# Mutations in a minibinder against a DUF3137 protein

The target is a DUF3137 domain-containing protein from Bacteroidota.

Target sequence: MSKEEDKTKIEKLLETPSHGYTDNFSKREMWKEIAKTYHGEFKIKSDSSHALEIHNITIPYKKWQINISVSDSRPLKFRVTFASRMDFDLMLSWEDFMERILKKFGKPEIEVGSDEFDKRYLIKSSQPRLARQLLEPKFQKSLLEYNVYSLSYETIVESKKAELLTVIQRRAGSKDFIVGLINMHIFLIDSLVNLKIIS

Starting binder sequence: SRSRERFLDRILIEIFNGMSEEFAGDPGIKDMADPALEIAEEALRLFDARAARARAAGLDNEDEIADELIRDAVDRLVARARAR

All structures and outcomes here come from computation, not from measurement.

## 1. E21S

With the starting design as the template, what does E21S in the binder's first helix do?

Predicted binding is unchanged, so the template stays. E21 forms salt bridges with the target's K77 and R79 and rests against its L165, whereas serine hardly reaches them. These bridges seem to add little net benefit, perhaps because pairing charges costs favorable interactions with water.

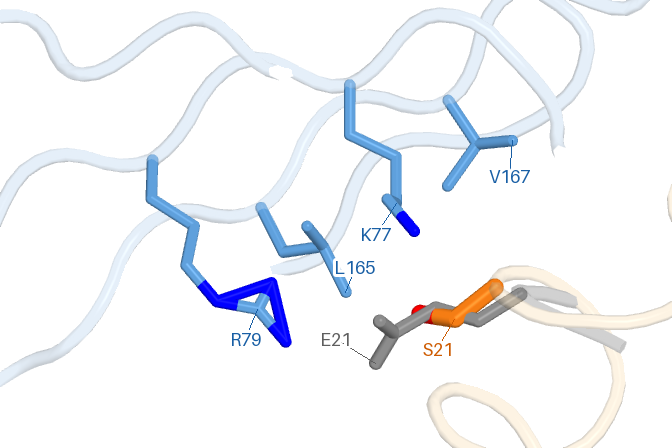
E21S beside target K77, R79, L165 and V167, with the old side chain gray, the new one orange and target residues blue. Here and below, any dashes link polar atoms that lie close in one sampled model; the text follows the consensus of the predictions, so the two can differ.

## 2. G25Y

What follows when G25Y puts an aromatic ring in the loop after the binder's first helix?

The mutation is computed to be neutral and is not kept. Glycine only grazes the target, while tyrosine lies against target W94, Y149 and Q169. Binder D9 also gains a salt bridge to target K124. The added contacts do not explain the flat result.

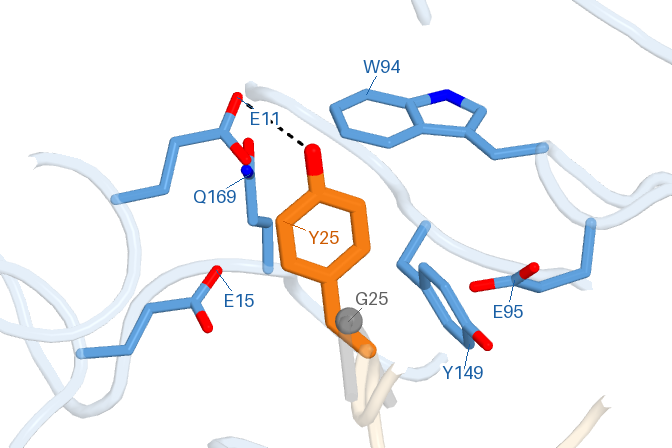
G25Y with target W94, E95, Y149 and Q169.

## 3. L12M

How does L12M, an exchange of hydrophobic residues in the first helix, compare with the template?

Predicted affinity is lower, and leucine stays. L12 sits against target M98 and F105. Methionine keeps F105 but trades M98 for I101, L102 and K107. Its neighbors shift too: binder I13 loses target S152 and gains D89, and binder L37 loses target F105. The longer, more flexible chain may disturb packing that branched leucine supports.

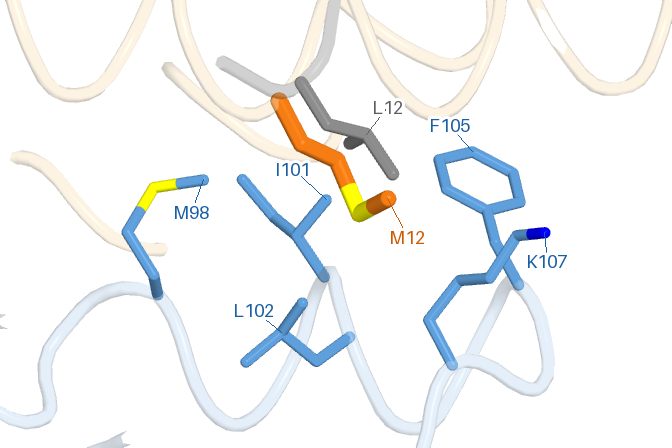
L12M among target M98, I101, L102, F105 and K107.

## 4. L37I

Does moving a side-chain branch, with L37I in the binder's second helix, matter?

Predicted affinity is much higher, and this mutant becomes the template. Leucine contacts I101, K104 and F105 on a target helix. Isoleucine keeps I101 and K104, and binder A36 now meets I101 as well. Branching nearer the backbone may let the helices fit together better, although such modest contact changes do not fully explain so large a gain.

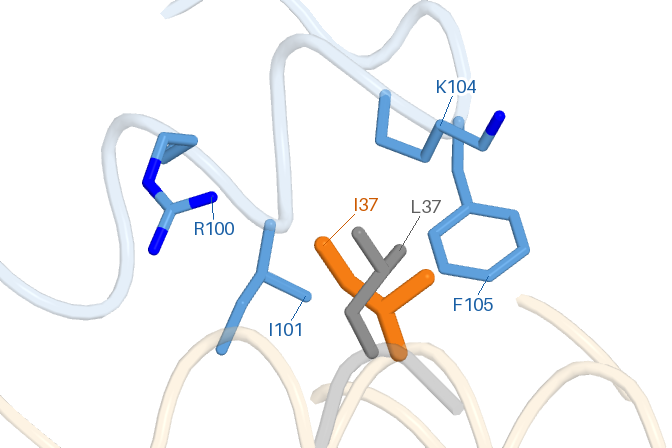
L37I facing target R100, I101, K104 and F105.

## 5. E22D

On the L37I template, what is the effect of shortening a first-helix acid with E22D?

Predicted binding stays about level, and E22 is retained. Both acids form a salt bridge with target R74, so this pairing appears to tolerate either length.

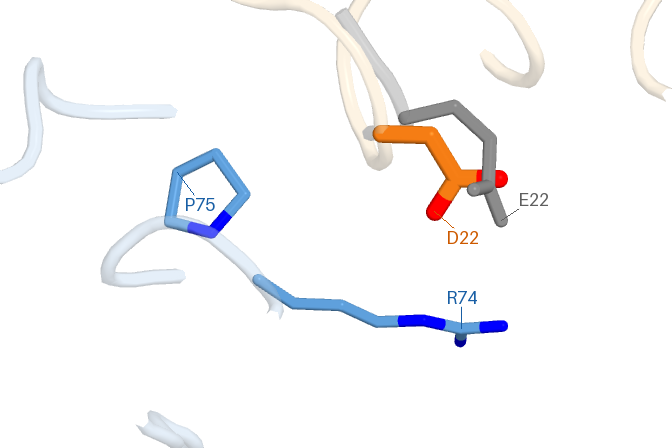
E22D near target R74 and P75.

## 6. E14D

What does the same shortening do earlier in that helix, as E14D?

The computed effect is neutral, leaving the template as it is. Binder E14 touches target E154 despite their like charges. Aspartate gives up that packing but stays close, so any repulsion probably persists.

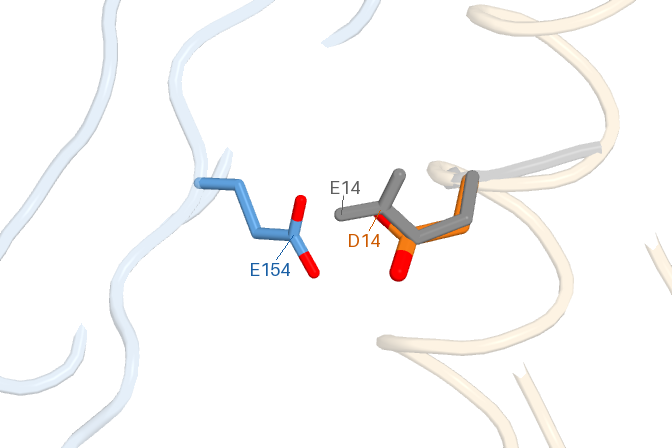
E14D opposite target E154.

## 7. E5H

How does E5H, near the start of the first helix, fare?

Predicted affinity is about the same, and the mutation is set aside. The salt bridge from E5 to target K107 gives way to a glancing histidine contact, and binder R10 loses its bridge to target E154. Neither pair seems essential.

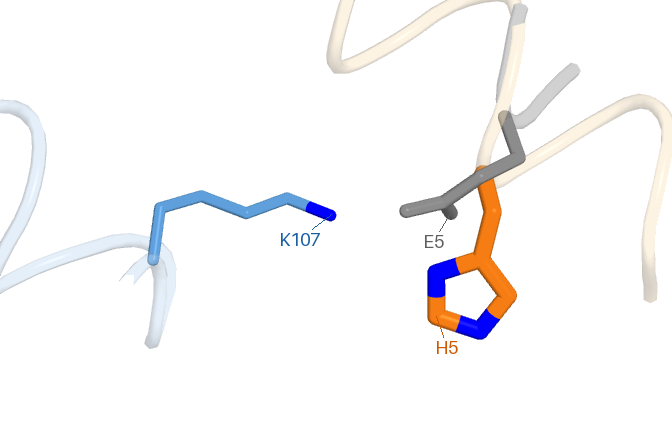
E5H next to target K107.

## 8. R2A

What happens when R2A removes a positive charge at the binder's N-terminal end?

Predicted binding is unchanged, and R2 remains. Neither arginine nor alanine makes a lasting contact with the target, which likely accounts for the result.

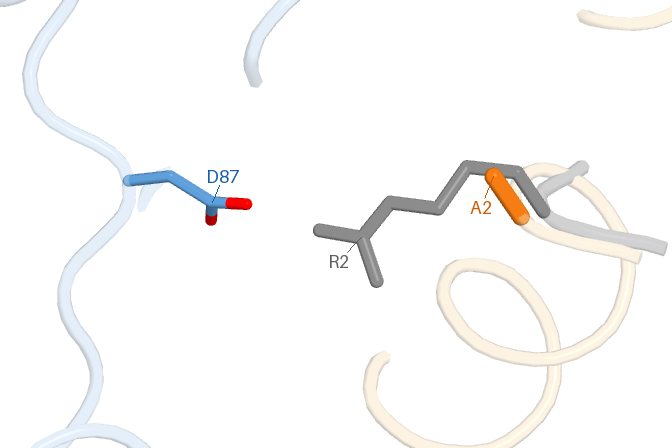
R2A shown with target D87.

## 9. I13N

How does the interface respond when I13N makes a first-helix residue polar?

This mutant is computed to match the template and is not carried forward. Isoleucine lies against S152 and E154 on a target strand, and asparagine keeps only E154. Binder E14 stops packing against E154, and binder E21 loses its bridge to target K77. Meanwhile, binder D9 is no longer close to the negative target D89, a relief that might offset the losses.

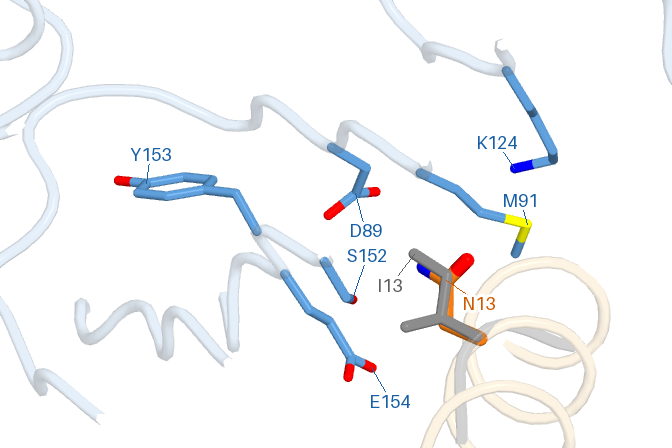
I13N with target D89, M91, K124, S152, Y153 and E154.

## 10. R6Y

What comes of R6Y, early in the first helix?

Predicted affinity holds steady, so arginine stays. Like R6, tyrosine leans on target V157, and it adds hydrogen bonds to that residue's backbone and to target E158. These may simply replace bonds to water.

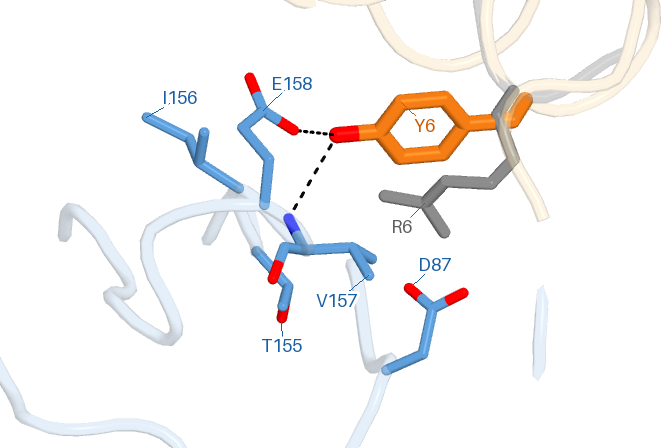
R6Y beside target D87, V157 and E158.

## 11. R6Q

And what does R6Q do at the same position?

It too is computed to be neutral and is not adopted. Glutamine loses the contact with target V157 and only brushes target D87. Since neither adding nor removing contacts matters here, binder position 6 appears to contribute little.

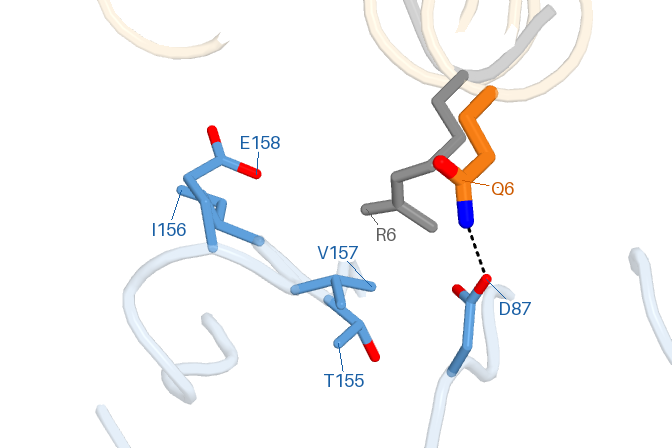
R6Q beside target D87, V157 and E158.

## 12. D63Y

What is the result of D63Y in the binder's third helix?

Predicted binding is unchanged, and the template keeps D63. Aspartate touches the like-charged target E158. Tyrosine removes that charge pairing and contacts both E158 and target I156. As the position 6 mutants also suggest, this patch seems to offer little reward.

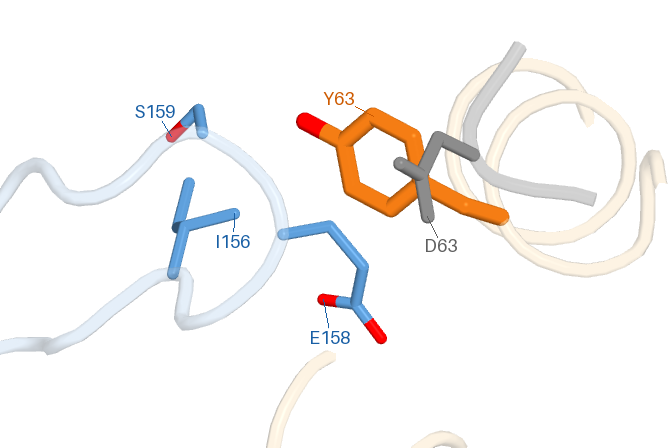
D63Y near target I156, E158 and S159.

## 13. A24G

What does removing a methyl group from the binder's loop, with A24G, change?

The effect on predicted affinity is negligible, and alanine is retained. A24 rests on target Y149, which glycine only skims. Elsewhere, binder R10 and E21 lose their bridges to target E154 and K77, respectively. Binder A36 gains target F97, and binder D9 no longer sits near target D89. These changes may cancel, or each may be minor.

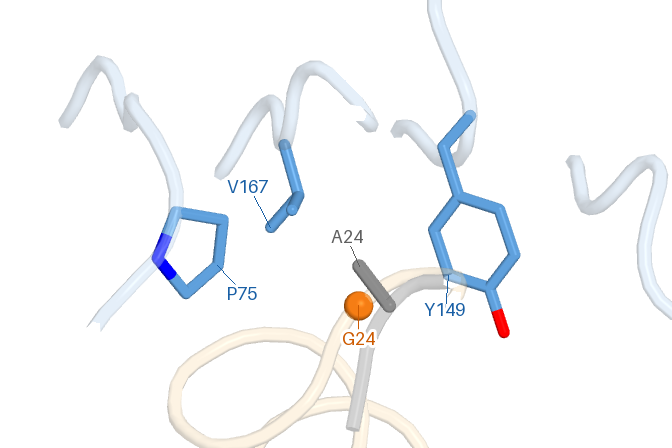
A24G with target P75, Y149 and V167.

## 14. E14Y

How does E14Y, which replaces a first-helix acid with a ring, compare?

The mutation is computed to be unfavorable and is dropped. Tyrosine still touches target E154 and replaces the like-charge pairing with a hydrogen bond, while binder F16 gains target L92. These contacts look helpful and do not explain the loss. Since aspartate is tolerated here, the ring's bulk or the missing charge could be responsible.

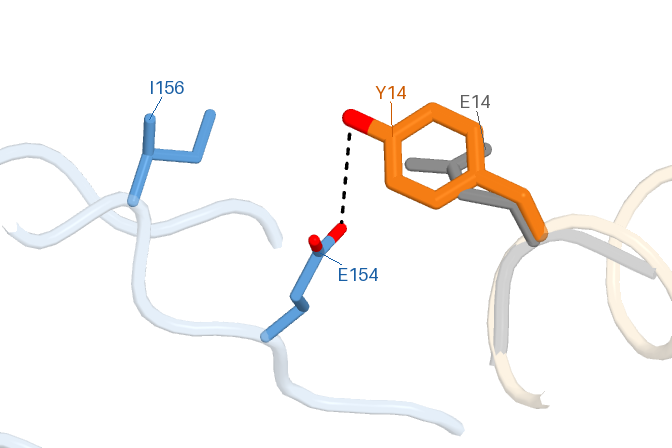
E14Y against target E154 and I156.

## 15. F16N

What happens when F16N puts a small amide in place of a ring in the first helix?

Predicted binding is improved, and the mutant becomes the template. Phenylalanine contacts target M91, S93, M98, S150 and S152, a patch mixing methionines with serines. Asparagine keeps M91 and M98, gives up S150 and S152, and hydrogen-bonds to S93. Binder L12 also gains target L102. A compact polar group may suit this partly polar surface while letting nearby hydrophobic residues settle closer.

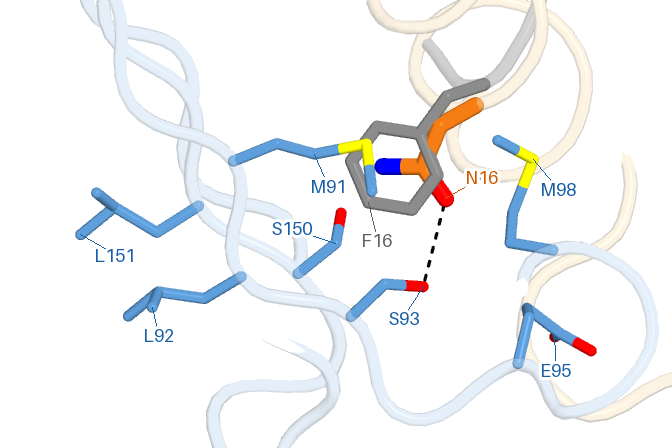
F16N among target M91, S93, M98 and S150.

## The final design and what the target wants

The best design overall is F16N/L37I, with much higher predicted affinity than the start.

Final binder sequence: SRSRERFLDRILIEINNGMSEEFAGDPGIKDMADPAIEIAEEALRLFDARAARARAAGLDNEDEIADELIRDAVDRLVARARAR

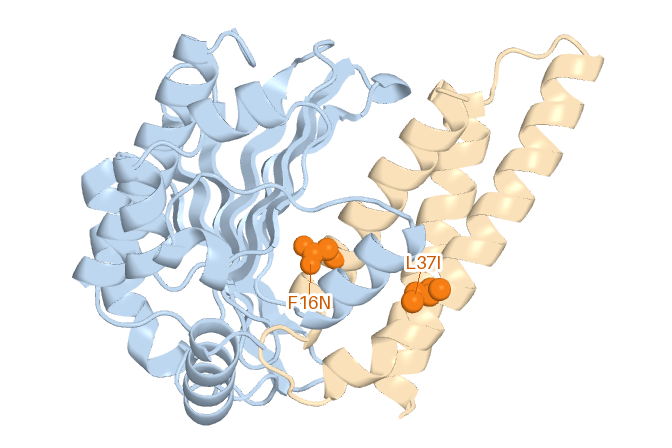
The final complex, with the target pale blue, the binder pale orange and the F16N/L37I side chains as orange spheres.

The predictions favor well-fitted hydrophobic side chains against the target helix bearing I101, L102 and F105: isoleucine over leucine at binder position 37, and leucine over methionine at 12. At binder position 16 they favor a small polar residue, asparagine, that hydrogen-bonds to target S93 while still touching M91 and M98. These positions appear to carry the interface. Other modelled contacts, such as binder N17 with target S152 and binder M19 and I29 with target F97, remain untested.

The predictions argue against methionine at binder position 12 and tyrosine at 14, where either acid serves. They are indifferent to the individual mutations tried at 2, 5, 6, 13, 21, 22, 24, 25 and 63. Overall, they favor matching shape and polarity at 12, 16 and 37 over adding contacts elsewhere.